# Mutating a nanobody against Aeromicrobium single-stranded DNA-binding protein

The target is the single-stranded DNA-binding protein from Aeromicrobium.

Target sequence: MFTSTVTIEGRLAQAPQVFDNLTELVVLTNRRTQDTESGEWSNSDTTRYTVKTFKTLATRASDLQSGEKVIVTGAIITETWTDQTTQEPRYKQVLFADAIGRSV

Starting nanobody, numbered sequentially along the chain: QVQLVESGGGSVQAGGSLRLSCAASGTIFSIHTMGWFRQAPGKEREGVAALIPRFDVPYYADSVKGRFTVSLDNAKNTVYLQMNSLKPEDTALYYCAAANGVRRGFERYGNYDYWGQGTQVTVSA

Computed backbone of the complex, before any changes:
């Protein structure tokens, strides 16, 4: 079996969304780059990760706050469903978290 | 494509036990939730239990907590539903289901992509 195991570092874009069976986070990552001509710094390559947490991790993740810096390890999973209007398959990549830490 | 085959249904007296099995085959690496549903005559299909195999995380409907246990045998790609202390109201056709993700609400049948044919459980008073 092959999986995409990743570690990301970023900030929560919003407060955690808590549900009966999981806590969902949105983590934004980006890269700071410096323009070679102007010397100015900018944010680039912003990536939005939907992170799903389960069990005791979900309970602990519910205490995180918007803007909080975190490191998340886990697996990238492709979830699928059928669009009720078009009857076509839809896909979304999510990160199933194995661990979450606050970054210092 | 995933195929699900239930077995282990039958008739028992109230207070008895049964163990249902659900064997999965095909492209099972994409399965992230396994669930058990049941449908009694004249009623809607309802979620009974579910398991997230990656984390070994079970969920149970309130009506079965403490009596039913869901488990997984990874080597056989088989999910079990151990049903203890059975009651007449547990009489139903039991279905195994599987999903390509973990969606909000384990009990919602619309969240599942694959279904077995069902196995009958009958509990007499």
């Amino acid at each position: 079996m092959f999986t995409s195991t990743v570690t990301i570092e970023g900030r929560l874009a919003q407060a955690p969304q808590v549900f009966d069976n999981l806590t969902e986070l949105v983590v934004l990552t980006n890269r700071r780059t410096q323009d070679t001509e102007s010397g100015e710094w900018s944010n680039s390559d912003t990536t939005r990760y939907t992170v799903k947490t389960f069990k005791t991790l979900a309970t602990r993740a519910s205490d995180l706050q918007s803007g909080e810096k975190v490191i998340v390890t886990g697996a990238i999973i492709t979830e699928t469903w059928t669009d009720q209007t078009t009857q076509e398959p839809r896909y979304k990549q999510v990160l199933f978290a194995d661990a979450i830490g606050r970054s210092v | 494509q995933v195929q699900l085959v239930e077995s282990g249904g039958g008739s028992v007296q109230a207070g008895g036990s049964l163990r249902l099995s659900c064997a999965a085959s095909g492209t099972i690496f994409s399965i992230h939730t396994m669930g058990w549903f049941r449908q009694a005559p004249g009623k809607e299909r309802e979620g009974v239990a579910a398991l997230i195999p990656r984390f070994d995380v079970p969920y149970y409907a309130d009506s079965v907590k403490g009596r039913f246990t869901v488990s997984l045998d990874n080597a056989k790609n088989t999910v079990y539903l151990q049903m203890n202390s059975l009651k007449p109201e547990d009489t139903a056709l039991y279905y195994c289901a599987a999903a390509n993700g973990v969606r909000r609400g384990f009990e919602r049948y619309g969240n599942y992509d694959y279904w077995g044919q069902g196995t009958q459980v009958t509990v007499s008073a």

All structures and binding outcomes here are computed predictions rather than measurements.

## Round 1: R103Y

R103Y is predicted to impair binding severely. In the starting nanobody, Arg103 of CDR3 makes a backbone hydrogen bond to the target's Asn21; with tyrosine, the binder cannot be placed reliably. Tyrosine could make the same main-chain bond, so that contact does not explain the loss.

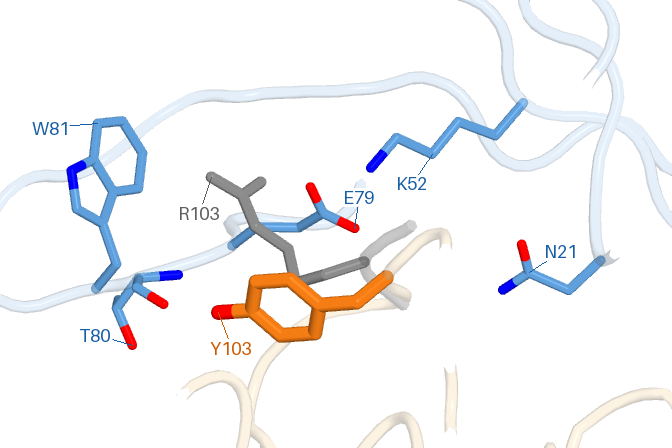
R103Y laid onto the earlier pose, with the old side chain gray, the new one orange, and target residues including Asn21, Glu79 and Trp81 blue. Here and below, any dashes link polar atoms that lie close in one sampled model; the text goes by what most predictions agree on, which may be fewer bonds.

## Round 2: V57F

With V57F, in CDR2, predicted affinity is higher, and this design becomes the incumbent. Phe57 rests against the target's Lys55 as valine did, and the binder's Phe55 now packs there too. The larger ring probably covers more of the lysine's aliphatic stem.

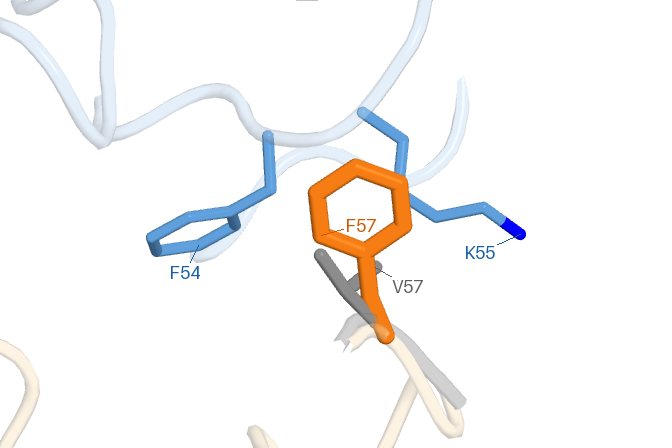
V57F beside target residues Phe54 and Lys55.

## Round 3: G105P

G105P gives far lower predicted affinity. Gly105 in CDR3 hydrogen-bonds through its backbone to the target's Asn21, whereas the mutant has no dependable pose. Proline lacks an amide hydrogen and restricts the backbone, and either could disrupt this contact.

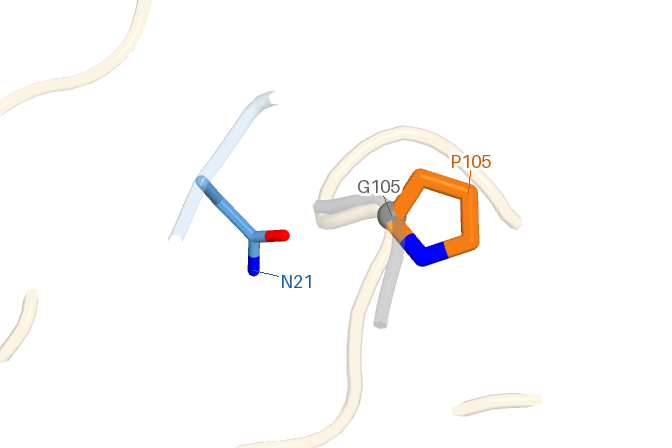
G105P superimposed on the earlier pose, with the target's Asn21.

## Round 4: R54D

Predicted affinity drops steeply with R54D. The incumbent's Arg54, in CDR2, forms a salt bridge with the target's Asp98, and no convincing complex emerges after the swap. Reversing the charge presumably turns that attraction into repulsion.

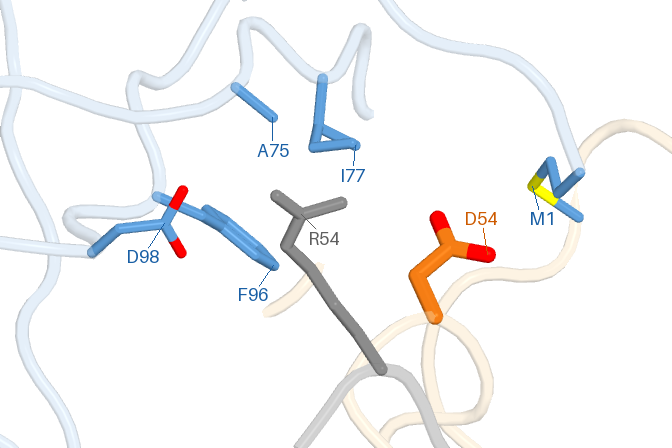
R54D with target residues including Phe96 and Asp98.

## Round 5: G101E

G101E is predicted to impair binding greatly. Gly101 in CDR3 only grazes the target's Glu79, and the mutant's placement is uncertain. Glutamate would put one acid near another, although the loop may simply need glycine's small size or flexibility.

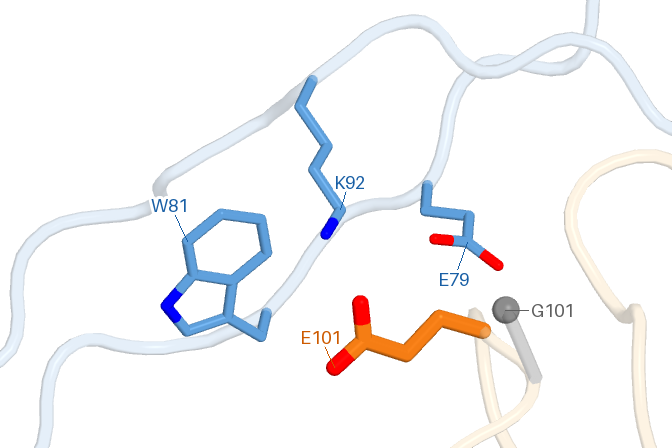
G101E near target residues Glu79, Trp81 and Lys92.

## Round 6: Y59H

Y59H leaves predicted affinity about the same, and the incumbent stays. In CDR2, His59 still lies against the target's Asn21 but lacks tyrosine's hydrogen bond to that residue's backbone. The binder's Phe57 gains contact with target Phe54, while its Phe55 trades packing on target Lys55 for a backbone hydrogen bond. These changes may roughly cancel.

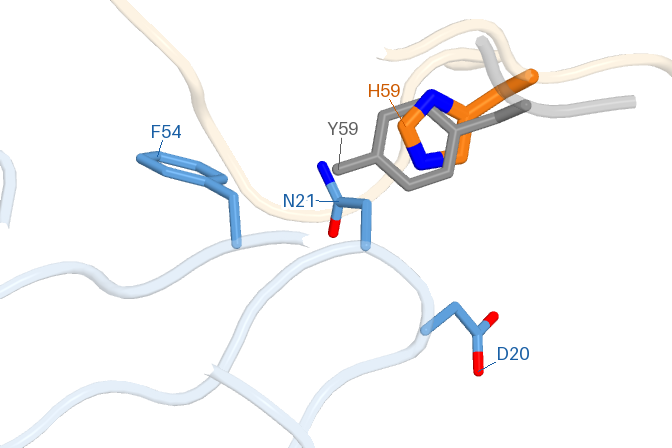
Y59H with target residues Asp20, Asn21 and Phe54.

## Round 7: G105D

For G105D, predicted affinity is lower. Where glycine bonded to the target's Asn21, Asp105 lies against target Trp81 and hydrogen-bonds to the backbone of neighbouring Thr82. The pose shifts, and the binder gains contacts, including a salt bridge from Asp56 to target Lys55. However, its His32 and Phe55 stop packing against target Phe96 and Lys55, respectively, and its Tyr59 loses the bond to Asn21. The new contacts apparently do not repay the old.

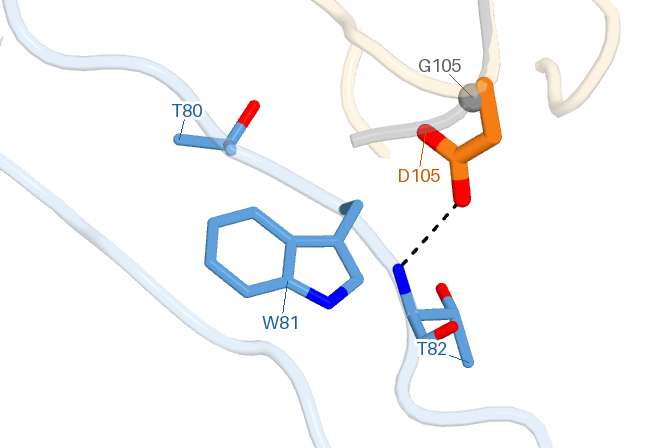
G105D with target Thr80, Trp81 and Thr82, the old binder laid onto the new pose.

## Round 8: R54L/G105P

Together, R54L/G105P make predicted affinity much lower. Leucine cannot replace the salt bridge to the target's Asp98, proline again threatens the backbone bond to its Asn21, and no reliable pose remains. G105P was already very damaging alone, so this says little about leucine.

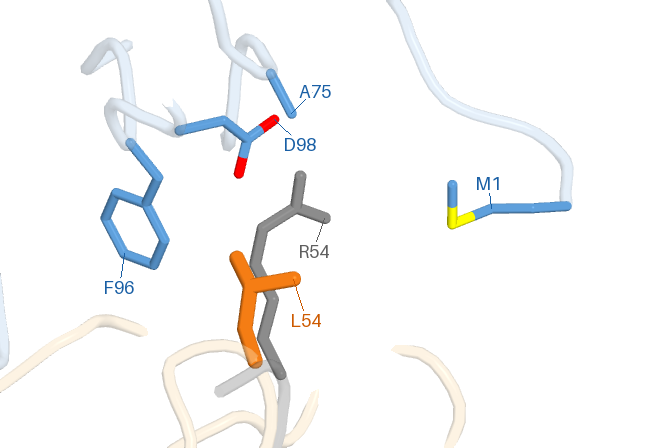
R54L overlaid on the earlier pose, near target Phe96 and Asp98.

## Round 9: F55H

F55H brings a large fall in predicted affinity. Phe55 of CDR2 nestles against the target's Phe54, Lys55 and Phe96, while the histidine variant finds no well-defined position. A smaller, more polar ring seems a poor match for this largely hydrophobic patch.

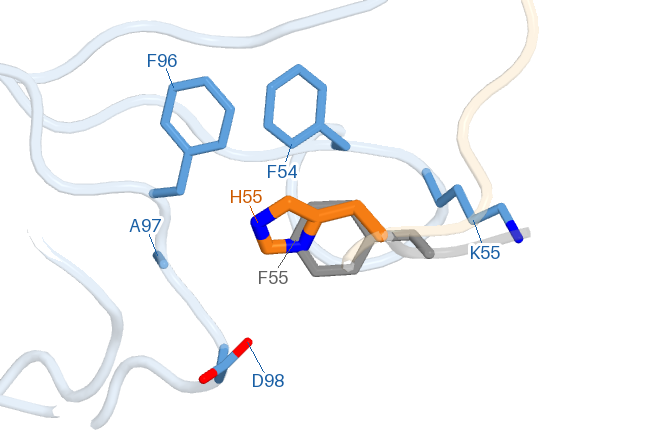
F55H among target residues including Phe54, Lys55 and Phe96.

## Round 10: G101F/R103N

The pair G101F/R103N is predicted to impair binding sharply. In the incumbent, Arg103 bonds to the target's Asn21 and the backbone of its Thr80, and leans on its Trp81; the binder's Gly101 just brushes target Glu79. The mutant cannot be positioned with confidence. Asparagine may be too short or phenylalanine too bulky, but their effects cannot be separated.

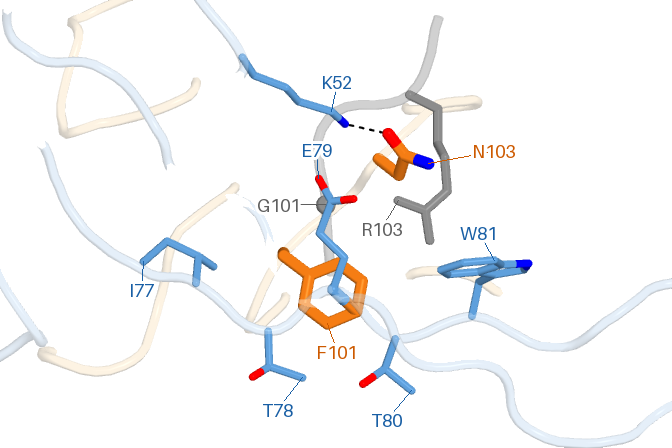
G101F/R103N with target residues including Glu79, Thr80 and Trp81.

## Round 11: I52E

With I52E, predicted affinity is far lower. Ile52 in CDR2 sits against the target's Phe54, and glutamate leaves no trustworthy complex. The likely cost is stripping water from a charge to press it against a nonpolar ring.

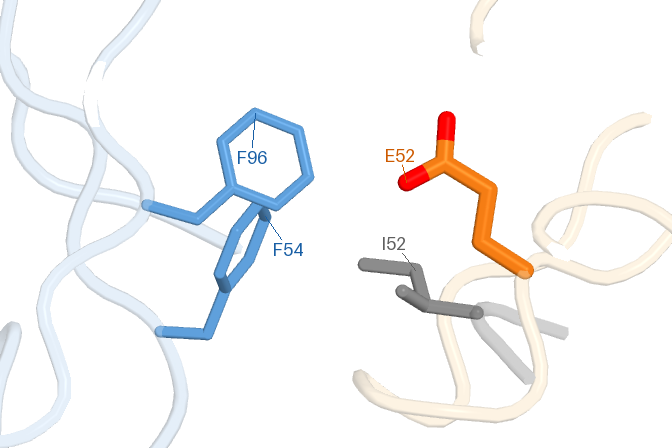
I52E beside target residues Phe54 and Phe96.

## Round 12: G105S/G110K

G105S/G110K is predicted to improve binding, and both CDR3 mutations join V57F in the incumbent. Ser105 keeps the backbone bond to the target's Asn21, and Lys110 lightly touches its Gln84, where glycine had no consistent partner. The binder's Arg103 leaves target Trp81, and its Glu107 is no longer close to target Asp20. Less repulsion between those acids may help, but neither mutation can be credited alone.

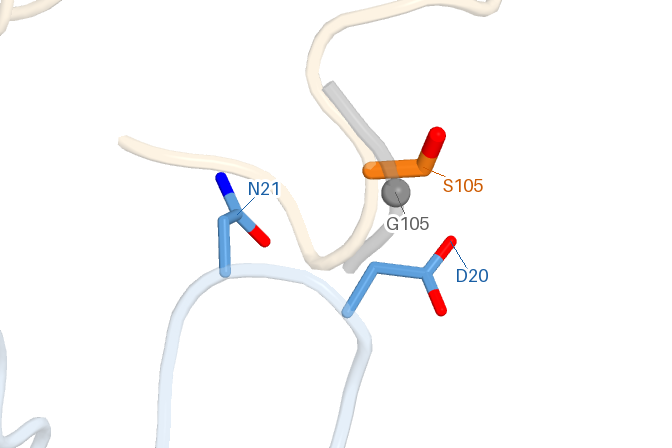
G105S with target residues Asp20 and Asn21.

## Round 13: Y59H

On the new incumbent, Y59H again leaves predicted affinity essentially unchanged and is not kept. Histidine retains packing on the target's Asn21 without the hydrogen bond. The binder's Phe57 reaches target Phe54, and its Phe55 stops packing against target Lys55. Its Arg103 gains a salt bridge to target Glu79 but also nears the like charge of target Lys52, perhaps an even trade.

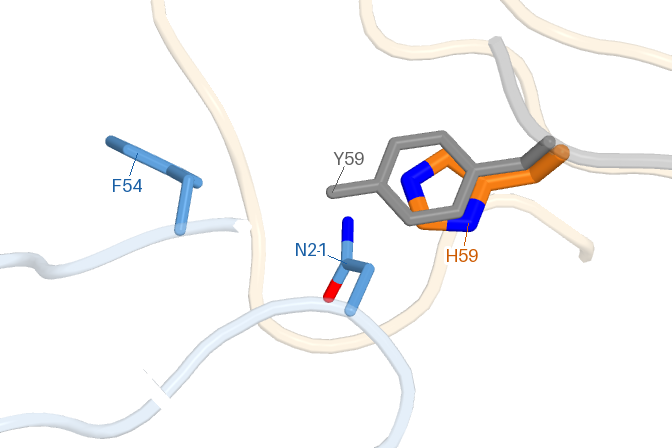
Y59H next to target residues Asn21 and Phe54.

## Round 14: R54K/R104K

R54K/R104K lowers predicted affinity. Lys54 preserves arginine's contacts with the target's Phe96 and Asp98. In CDR3, Lys104 still lies on target Phe19 but loses the salt bridge to target Glu24. That suggests position 104 needs arginine's reach, although neither mutation is tested alone.

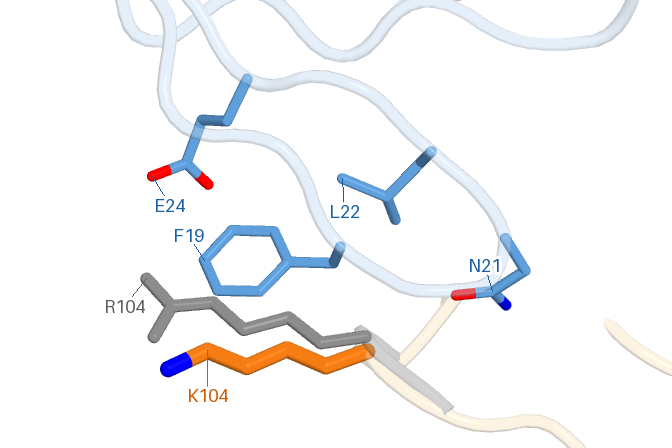
R104K with target residues including Phe19 and Glu24.

## Round 15: Y59I

Predicted affinity is higher with Y59I, which is carried into the incumbent. Ile59 packs against the target's Asn21 without tyrosine's hydrogen bond. The binder's Asp56 gains a backbone bond to target Lys55 as its Phe55 stops packing there; its Phe57 reaches target Phe54, and its Glu107 again approaches target Asp20. A branched aliphatic side chain may fit better, but histidine caused some of the same changes without benefit, so the contacts explain this only partly.

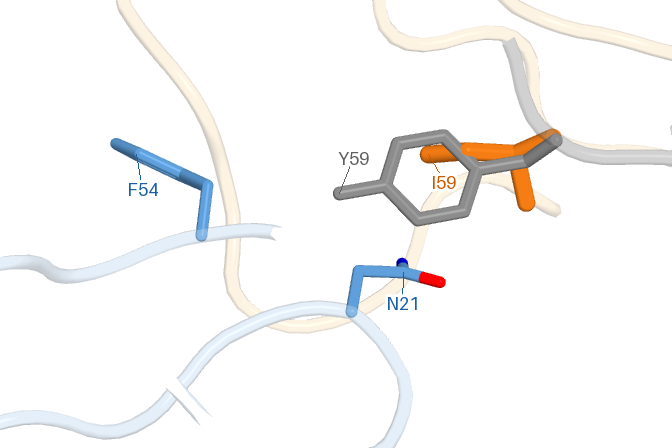
Y59I alongside target residues Asn21 and Phe54.

## Round 16: F29W/F57V

F29W/F57V is predicted to impair binding. Position 29 in CDR1 remains peripheral, skimming the target's Met1 instead of its Phe2. Val57 keeps target Lys55 but loses target Phe54, and the binder's Asp56 and Arg103 lose their hydrogen bonds to target Lys55 and Thr80, respectively. Given round 2, the return to valine is the likelier cause.

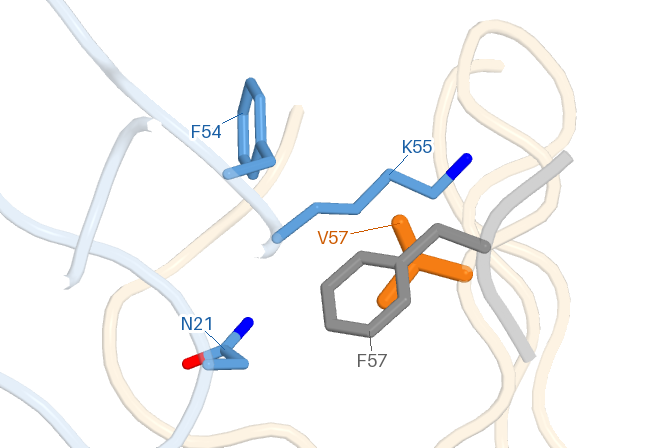
F57V with target residues Asn21, Phe54 and Lys55.

## Round 17: V102N

V102N leaves predicted affinity far below the incumbent's. Asn102 in CDR3 keeps valine's backbone bonds to the target's Lys52 and Glu79 but no longer packs against its Phe54 and Phe96. Among other changes, the binder's Asp56 and Asn100 lose backbone bonds to target Lys55 and Thr80, respectively. Asparagine is close to valine in size, so polarity is probably the problem.

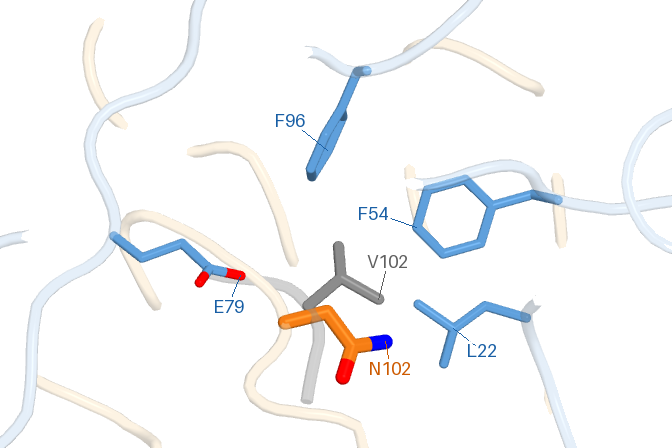
V102N among target residues Leu22, Phe54, Glu79 and Phe96.

## The final design: V57F/Y59I/G105S/G110K

The best design is the incumbent from round 15, with a confidently modelled interface and far higher predicted affinity than the starting nanobody.

Final sequence: QVQLVESGGGSVQAGGSLRLSCAASGTIFSIHTMGWFRQAPGKEREGVAALIPRFDFPIYADSVKGRFTVSLDNAKNTVYLQMNSLKPEDTALYYCAAANGVRRSFERYKNYDYWGQGTQVTVSA

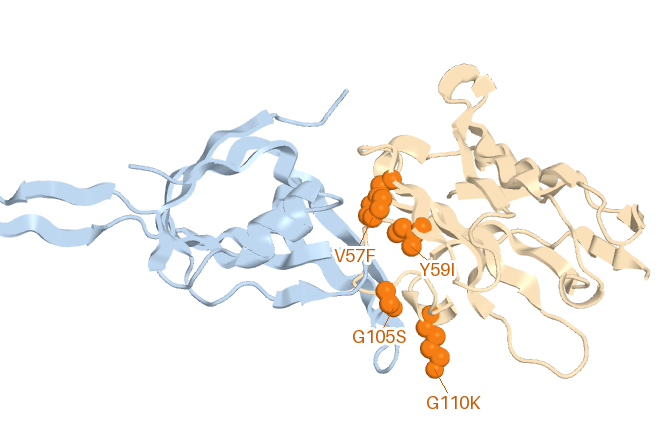
The final complex, with the target pale blue, the binder pale orange and the side chains of V57F/Y59I/G105S/G110K as orange spheres.

## What this target wants from a binder

The predictions favor hydrophobic cover for the target's Phe54 and Phe96, supplied chiefly by the binder's Ile52, Phe55, Phe57 and Val102. Polar replacements at 52, 55 and 102 are very costly, and phenylalanine outperforms valine at 57. At binder position 59, isoleucine is preferred and tyrosine's hydrogen bond is dispensable.

Around that core, they favor keeping the binder's Arg54 and Arg104 opposite the target's Asp98 and Glu24, and its Arg103 beside target Thr80. CDR3 also holds on through main-chain hydrogen bonds, and does best with glycine at 101 and a small, uncharged residue at 105, where serine paired with Lys110 is the best combination tried. Acids at binder positions 52, 54, 101 and 105, tyrosine at 103 and proline at 105 all lower predicted affinity and are best avoided.